User: The target is a polyhydroxyalkanoic acid system protein from Gammaproteobacteria: MSSLCIKRQHTMAPDKLKSEVEALADKLVDKFGGSYQWEGDKIRYAYSGGVKASVACTPKDVQVDVELGMMMSMLKGKIKSEVEGYLDKHIT

The starting antibody Fv, numbered sequentially along each chain: VH: EVKLVESGGGLGQPGGSLRLSCATSGFTDNDYSLNWARQPPGKALEWLGFIRSPYGFETTEYSASVKGRFTISRDNSQGILYLQMNTLRAEDSATYYCARIYYRRFDYWGQGTSVTVSS VL: DVLMTQTPLSLPVSLGDQASISCRFSQSLLDNNGNTYYEWYLQKSGQSPKLLIYKVSNRASGVPDRFSGSGSGTDFTLKISRVEAEDLGVYYCFQQLGNIYTFGGGTKLEIK

In silico complex, binder last:
Amino acid sequence: MSSLCIKRQHTMAPDKLKSEVEALADKLVDKFGGSYQWEGDKIRYAYSGGVKASVACTPKDVQVDVELGMMMSMLKGKIKSEVEGYLDKHIT
Amino acid sequence: EVKLVESGGGLGQPGGSLRLSCATSGFTDNDYSLNWARQPPGKALEWLGFIRSPYGFETTEYSASVKGRFTISRDNSQGILYLQMNTLRAEDSATYYCARIYYRRFDYWGQGTSVTVSS
Amino acid sequence: DVLMTQTPLSLPVSLGDQASISCRFSQSLLDNNGNTYYEWYLQKSGQSPKLLIYKVSNRASGVPDRFSGSGSGTDFTLKISRVEAEDLGVYYCFQQLGNIYTFGGGTKLEIK
Repeated sequence: MSSLCIKRQHTMAPDKLKSEVEALADKLVDKFGGSYQWEGDKIRYAYSGGVKASVACTPKDVQVDVELGMMMSMLKGKIKSEVEGYLDKHIT
Repeated sequence: EVKLVESGGGLGQPGGSLRLSCATSGFTDNDYSLNWARQPPGKALEWLGFIRSPYGFETTEYSASVKGRFTISRDNSQGILYLQMNTLRAEDSATYYCARIYYRRFDYWGQGTSVTVSS
Repeated sequence: DVLMTQTPLSLPVSLGDQASISCRFSQSLLDNNGNTYYEWYLQKSGQSPKLLIYKVSNRASGVPDRFSGSGSGTDFTLKISRVEAEDLGVYYCFQQLGNIYTFGGGTKLEIK
């Protein structure tokens, strides 16, 4: 089991931030499979092959927490880079 | 420039096999699910299946019409998507397309390659 | 299984007419997040399909605002407010419920 926590500040309106984080969740489904759902201002994503993630949106920041199972732990660096790259590109 | 180019179409016999290829360029294959679809002459588009990225362990899903007969695979180092078509039937005659999904929708398609299965 | 019916199969129009195309499904496409992953594609003669509308009502980049998508649950509509010659071709609805995807039967938009 490995984990990641990635946090970024933002100045985005709530609807725009939620749209961008939902696009991140859609990208995860395209790449790995699995599913996600909103729980208030948080997305919960799960893929049974060993990826769980949550994306929490607040007025000032967004936080992505990822838990990786045994098989996916070897991809931790790549997953971190992908999430950081997405956030840096899309969260302002 | 994103490109998808199908090849390997031609004449097949009922019960025989064909393998189609889709050459991909202009993007990092490792980041995308890739799909096959077909269109019989004068008929509607039909989705056939997809293969997930390496991050999804290249797992596959198939439509009922081809499940058990067709196999999708990929060679990301060469940028090639494959469709292995076994136990061919006349109803498999169609133009075959490869396509990329991005954000849950098809954004790029190939030009198609034609397959004809006749007795 | 999600069954779908796209109507009409052929839609003859004059240029400048309004056009309306429908898809109906055997079950709701609404997911737990309130999203519906439902698209419209246009295939012009001799070409591959191109995306027009995604998630029911969002126009893809470069798609004119005379195209609009609407609907929810089981019933969805594409409208073209003023048909132009470049709009002629075959329109397909497309759904992504679960891991099995489906195109509609197509609607040929053609000149009367």

All structures and binding outcomes here are computational predictions, not measurements.

Should heavy p.Asp31Tyr/p.Gly56Met bind worse than the starting design?

Expert: Yes, it is predicted to bind worse. Heavy Asp31 in CDR-H1 forms a salt bridge with target Lys31, and heavy Gly56 in CDR-H2 hydrogen-bonds to that lysine, backbone to backbone. Tyrosine removes the charge and methionine may crowd the close approach, but the variant has no reliable pose to confirm either idea.

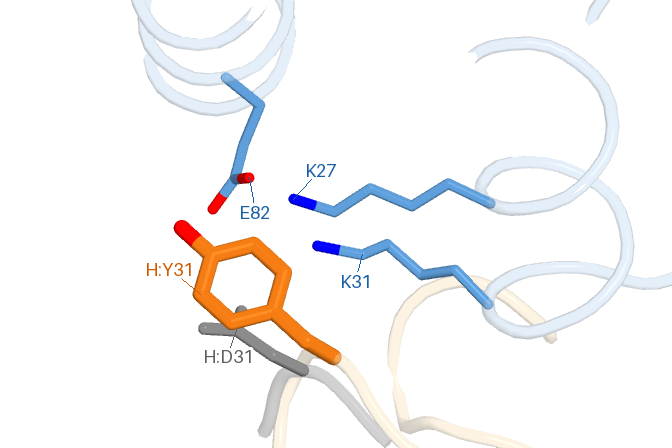
Heavy p.Asp31Tyr overlaid on the earlier pose near target Lys27, Lys31 and Glu82, with the old side chain gray, the new one orange and the target blue. In every panel, a dashed line is a polar contact in that particular model; the description keeps to bonds found in a majority of the models.

User: Heavy p.Tyr55Met/p.Tyr103Leu: gain, loss or wash?

Expert: A predicted gain, making this the incumbent. Heavy Met55 keeps the tyrosine's packing on target Lys31, Phe32 and Lys78, and trades Leu75 for Ile79. In CDR-H3, Leu103 retains target Ala23, Lys27 and a backbone hydrogen bond to Asp30, and adds Asp26. Aliphatic side chains may fit these helical surfaces better than rings, though neither change is tested alone. Heavy Asp31 loses its salt bridge, and heavy Phe57 loses target Met71.

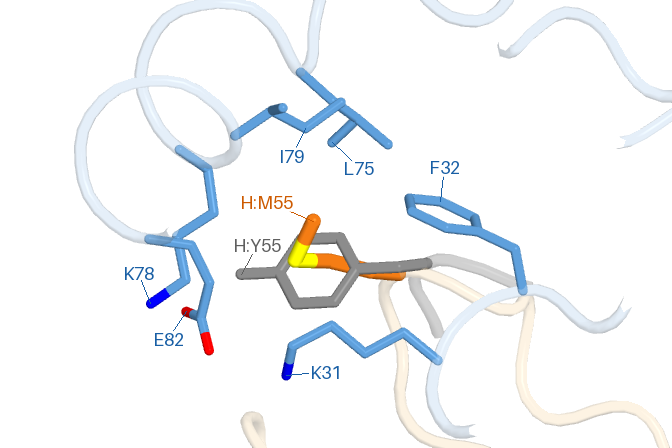
Heavy p.Tyr55Met among target Lys31, Phe32, Leu75, Lys78, Ile79 and Glu82.

User: What would you expect from heavy p.Phe57Leu with light p.Asn33Gln?

Expert: Probably much weaker binding. Heavy Phe57 rests on target Met72, while light Asn33 in CDR-L1 hydrogen-bonds to the backbone of target Tyr36 and Trp38. Glutamine's extra carbon could misplace the amide, and leucine offers less surface, but the model cannot place this variant with confidence.

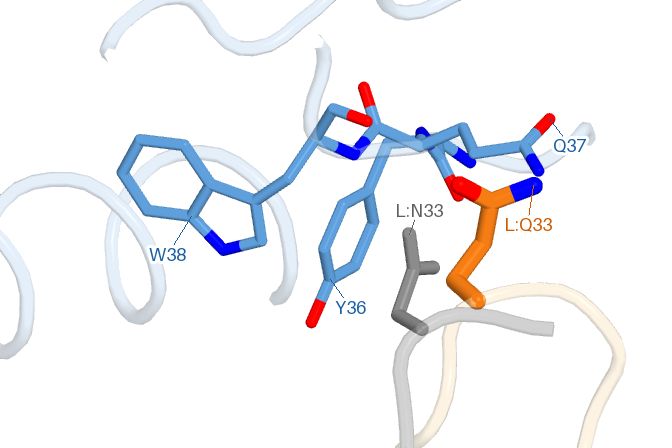
Light p.Asn33Gln overlaid on the earlier pose beside target Tyr36, Gln37 and Trp38.

User: Should heavy p.Ser33Pro/p.Ile101Leu bind worse than the incumbent?

Expert: No, it should bind far better, and it becomes the incumbent. Heavy Ser33 hydrogen-bonds to the backbone of target Asp30, which heavy Ile101 only grazes. Pro33 and Leu101 both pack against that aspartate. A closer fit, perhaps with a stiffer CDR-H1, seems to outweigh losing the hydrogen bonds of Ser33 and heavy Gly56. The credit belongs to the pair.

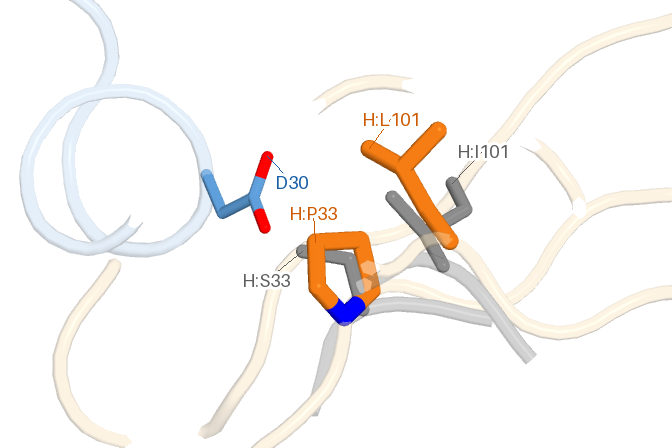
Heavy p.Ser33Pro/p.Ile101Leu around target Asp30.

User: Is heavy p.Asp31Gln/p.Leu103Asn a gain, a loss or a wash?

Expert: A large predicted loss, with no dependable pose. Glutamine removes heavy Asp31's like charge near target Glu82, which ought to be harmless. Asparagine, however, puts a polar amide where heavy Leu103 lies against target Ala23, Asp26 and Lys27. Lost nonpolar packing is a plausible cause, though not isolated.

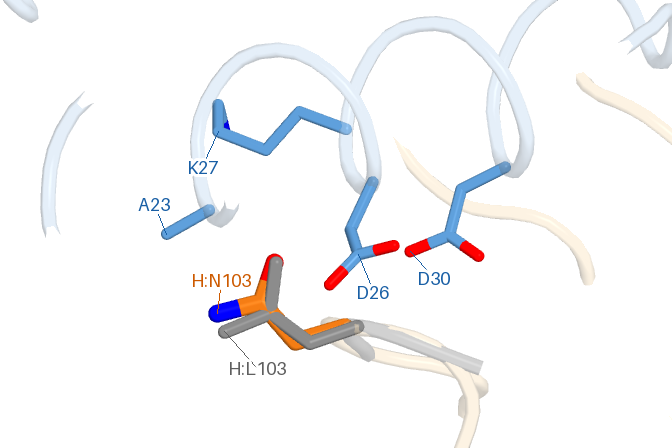
Heavy p.Leu103Asn beside target Ala23, Asp26, Lys27 and Asp30.

User: What might heavy p.Tyr102Phe/p.Arg104His do to binding?

Expert: Probably weaken it greatly. In CDR-H3, Tyr102 merely brushes target Asp30, but Arg104 packs on target Val29, forms a salt bridge with Asp26 and bonds to Asp30 through its backbone. Phenylalanine drops a hydroxyl, and histidine is shorter, ring-shaped and mostly neutral. No credible pose emerges to show which matters.

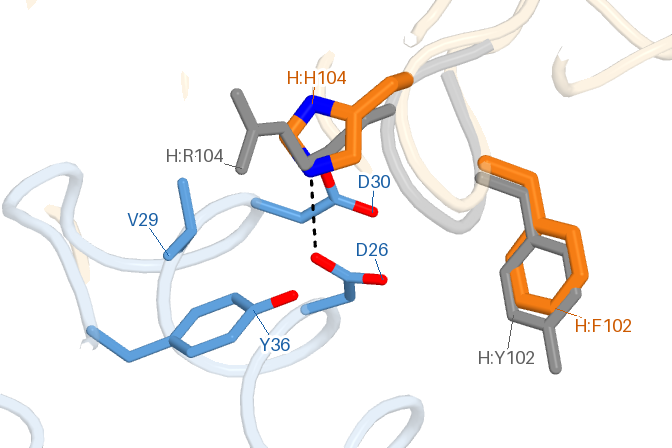
Heavy p.Tyr102Phe/p.Arg104His near target Asp26, Val29, Asp30 and Tyr36.

User: Would heavy p.Gly56Leu with light p.Asn33Asp bind worse than the incumbent?

Expert: Yes, far worse in the prediction, and its placement is uncertain. Heavy Gly56 skims target Lys31 and Phe32, where leucine may not fit. Aspartate keeps the shape of light Asn33 but cannot donate side-chain hydrogen bonds, which may matter against the backbone of target Tyr36 and Trp38.

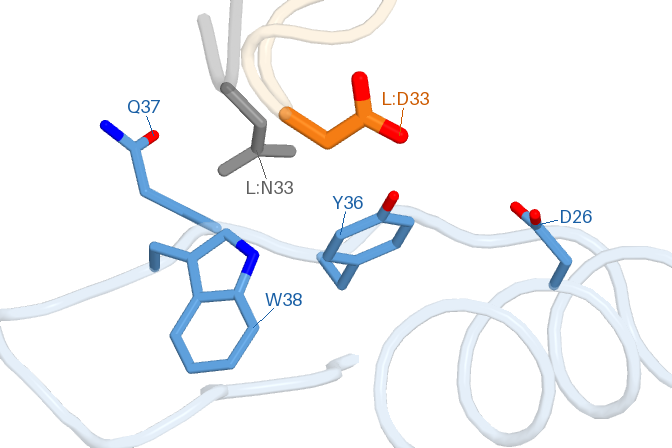
Light p.Asn33Asp overlaid on the earlier pose near target Asp26, Tyr36, Gln37 and Trp38.

User: Heavy p.Phe57Leu with light p.Tyr37Asp: gain, loss or wash?

Expert: A predicted loss. Heavy Leu57 hardly reaches target Met72. Light Tyr37 hydrogen-bonds to target Asp26 and Tyr36, whereas aspartate makes no lasting contact and may be repelled by Asp26. The salt bridge from light Lys55 to target Glu22 also goes, along with some neighboring CDR-L1 contacts.

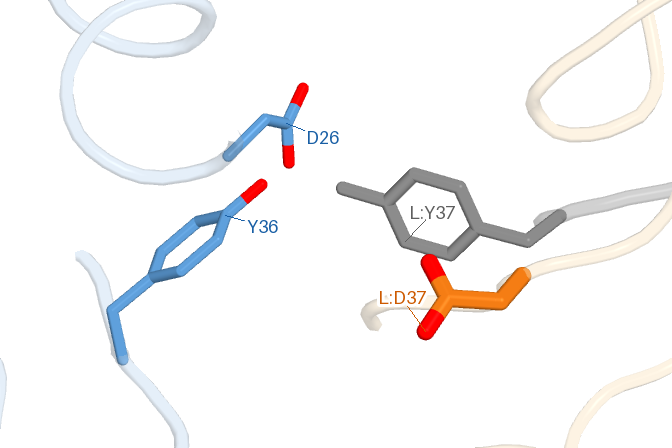
Light p.Tyr37Asp near target Asp26 and Tyr36.

User: What would you expect from heavy p.Gly56Ala/p.Tyr102Pro?

Expert: Probably a severe weakening, with no trustworthy pose. Heavy Gly56 only skims target Lys31 and Phe32, and heavy Tyr102 target Asp30, so contacts explain little. Loop shape may be the issue, since glycine allows backbone angles that alanine disfavors and proline constrains CDR-H3.

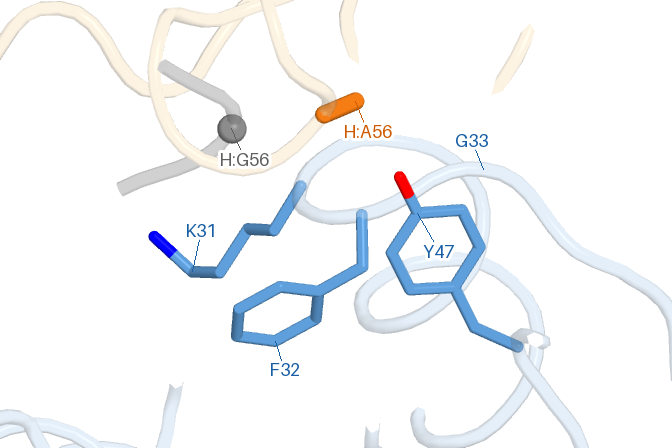
Heavy p.Gly56Ala near target Lys31, Phe32, Gly33 and Tyr47.

User: Should heavy p.Phe57Trp bind worse than the incumbent?

Expert: Yes, it is predicted to. The larger ring keeps target Met72 and adds Met71, so the contacts do not explain the decline. Phenylalanine may simply have the better shape for this spot.

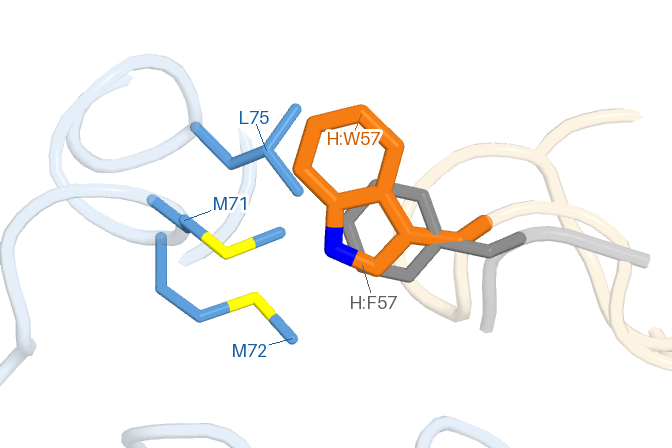
Heavy p.Phe57Trp beside target Met71, Met72 and Leu75.

User: Heavy p.Phe57His/p.Arg104Asn: gain, loss or wash?

Expert: A large predicted loss, and the model settles on no clear pose. Histidine brings a polar ring to heavy Phe57's nonpolar contact with target Met72. Asparagine may be too short to replace heavy Arg104's packing on target Asp26 and Val29. Either could contribute.

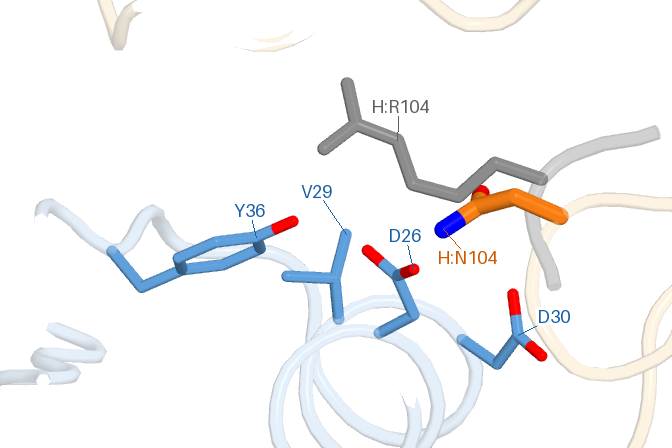
Heavy p.Arg104Asn near target Asp26, Val29, Asp30 and Tyr36.

User: What might heavy p.Arg104His with light p.Asn32Tyr do?

Expert: Probably weaken binding. Heavy His104 keeps target Val29 and the backbone bond to Asp30, but loses the packing and salt bridge with Asp26. Light Asn32 grazes target Gln37, while tyrosine finds no stable partner, and neighboring light Asn33 loses both hydrogen bonds to the target backbone. New packing by heavy Phe57 on target Leu75 and light Asn35 on target Tyr36 apparently cannot compensate.

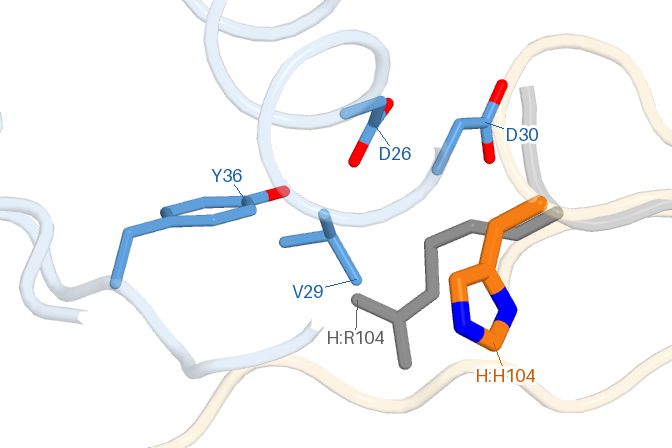
Heavy p.Arg104His near target Asp26, Val29, Asp30 and Tyr36.

User: Would heavy p.Asp31Lys/p.Met55Leu bind worse than the incumbent?

Expert: Yes, the prediction is worse. Heavy Lys31 turns the like-charge pairing with target Glu82 into a salt bridge and adds a backbone hydrogen bond to target Lys31. Heavy Leu55 keeps target Phe32 and Lys78 and gains Leu75, but loses Lys31 and Ile79. Branched leucine may fit less well than methionine, or the new salt bridge may be worth less than it looks.

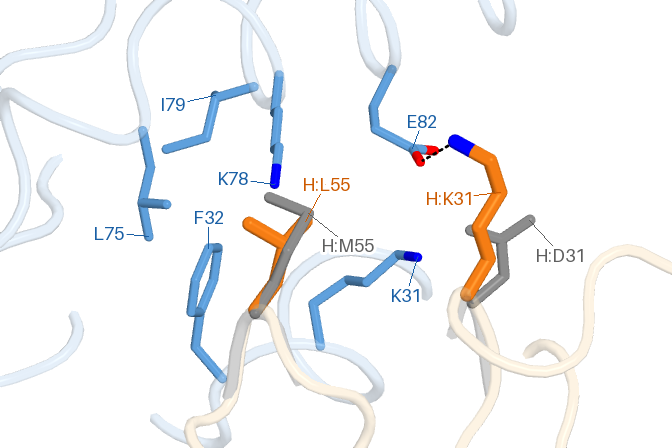
Heavy p.Asp31Lys/p.Met55Leu among target Lys31, Phe32, Leu75, Lys78, Ile79 and Glu82.

User: Heavy p.Leu103Phe with light p.Tyr37Trp: gain, loss or wash?

Expert: A large predicted loss. Heavy Phe103 keeps target Ala23, Lys27 and Asp30 but loses Asp26, mirroring the original tyrosine. Light Trp37 still packs on target Asp26, without the hydrogen bonds to it and Tyr36. Light Lys55 loses its salt bridge to target Glu22, though heavy Gly56 regains its backbone bond. Bulkier rings seem ill suited around Asp26.

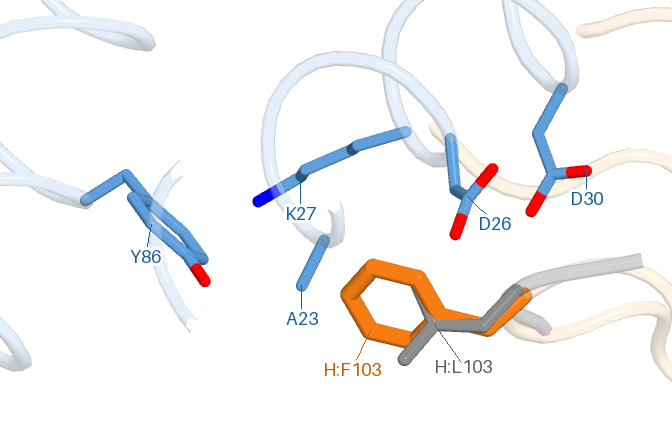
Heavy p.Leu103Phe near target Ala23, Asp26, Lys27, Asp30 and Tyr86.

User: What would you expect from heavy p.Arg52Asp/p.Phe57Met?

Expert: Probably much weaker binding, with no convincing pose. In CDR-H2, Arg52 packs on target Phe32 and Phe57 on target Met72. Aspartate shortens the first side chain and reverses its charge near acidic target Asp30, while methionine removes the second's ring. Both are plausible costs.

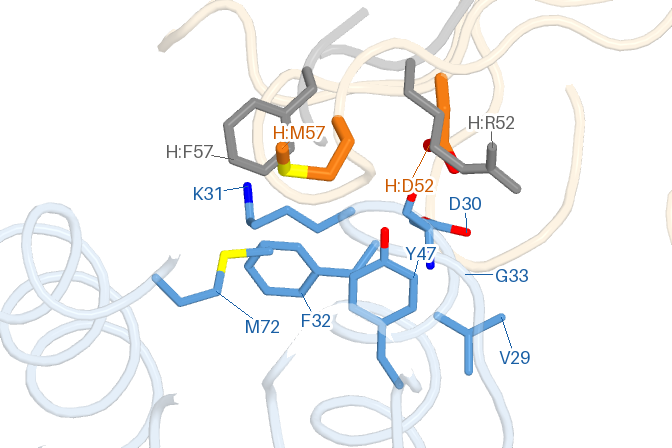
Heavy p.Arg52Asp/p.Phe57Met overlaid on the earlier pose near target Val29 through Gly33, Tyr47 and Met72.

User: Should heavy p.Arg104Gln bind worse than the incumbent?

Expert: No, it should bind better, and it becomes the incumbent. Glutamine gives up the salt bridge with target Asp26, keeps Val29 and the backbone bond to Asp30, and adds another hydrogen bond to Asp30. Positive charge is thus dispensable here, and glutamine may offer a reach that histidine and asparagine lack. Heavy Phe57 gains target Leu75. Light Lys55 now bonds to target Tyr36 in place of light Tyr37, and light Asn33 lets go of target Trp38.

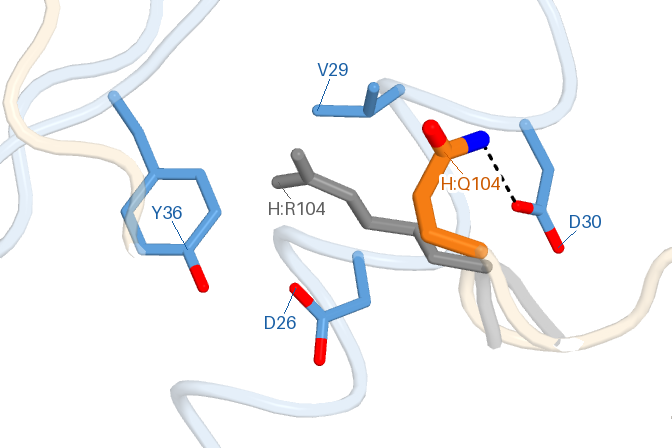
Heavy p.Arg104Gln near target Asp26, Val29, Asp30 and Tyr36.

User: Heavy p.Phe106Leu: gain, loss or wash?

Expert: A predicted wash, so the incumbent stays. Neither side chain at this CDR-H3 position holds a contact with the target, and the smaller one seems tolerated.

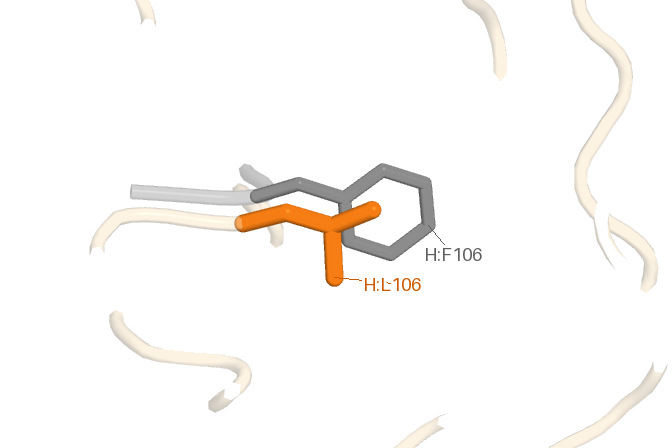
Heavy p.Phe106Leu, with no target residue close enough to draw.

User: What might heavy p.Asp29Ser/p.Ser53Pro do to binding?

Expert: Probably nothing, and the incumbent stands. Heavy position 29 has no regular target contact either way. Heavy Pro53 packs on target Lys31, unlike the incumbent's serine, but heavy Met55 loses target Ile79 and light Tyr37 stops packing on target Asp26. These effects may cancel.

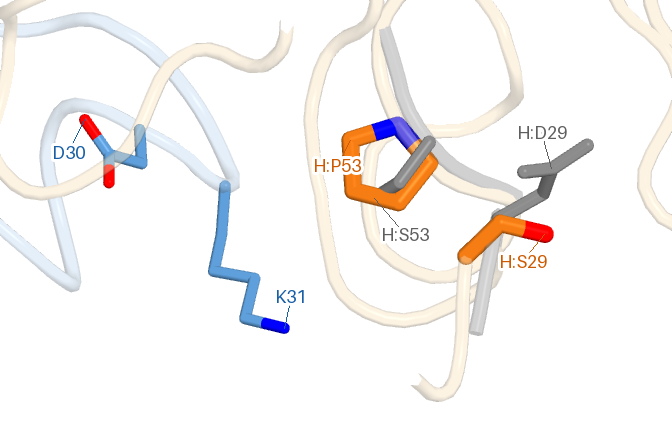
Heavy p.Asp29Ser/p.Ser53Pro with target Asp30 and Lys31.

User: Which design is best overall, and what does this target want?

Expert: The best carries heavy p.Ser33Pro/p.Tyr55Met/p.Ile101Leu/p.Tyr103Leu/p.Arg104Gln and the original light chain. It has a confidently modelled interface and is predicted to bind far better than the start.

Its sequence: VH: EVKLVESGGGLGQPGGSLRLSCATSGFTDNDYPLNWARQPPGKALEWLGFIRSPMGFETTEYSASVKGRFTISRDNSQGILYLQMNTLRAEDSATYYCARLYLQRFDYWGQGTSVTVSS VL: DVLMTQTPLSLPVSLGDQASISCRFSQSLLDNNGNTYYEWYLQKSGQSPKLLIYKVSNRASGVPDRFSGSGSGTDFTLKISRVEAEDLGVYYCFQQLGNIYTFGGGTKLEIK

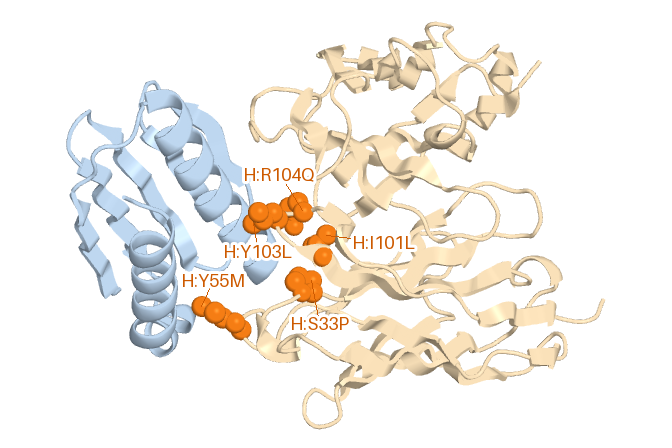
The final complex, with the target pale blue, the binder pale orange and changed side chains as orange spheres.

The predictions favor close packing along the target helix from Glu22 to Phe32, especially around Asp30. Heavy Pro33 and Leu101 succeed there as a pair, heavy Leu103 supplies aliphatic packing, and heavy Gln104 supplies a neutral hydrogen-bonding amide. In CDR-H2, they favor flexible Met55 between target Phe32 and Ile79, aromatic Phe57 against target Met72 and Leu75, and keeping Arg52 and Gly56. On the light chain, they favor Tyr37's hydroxyl at target Asp26 and Lys55's positive charge by target Glu22 and Asp26.

They argue against a ring or short amide at heavy 103 or 104, a negative charge at heavy 52 or light 37, and replacing heavy Gly56, heavy Phe57 or light Asn33. Most of those warnings come from paired changes, so individual blame is uncertain. An added contact or salt bridge does not by itself ensure better predicted binding.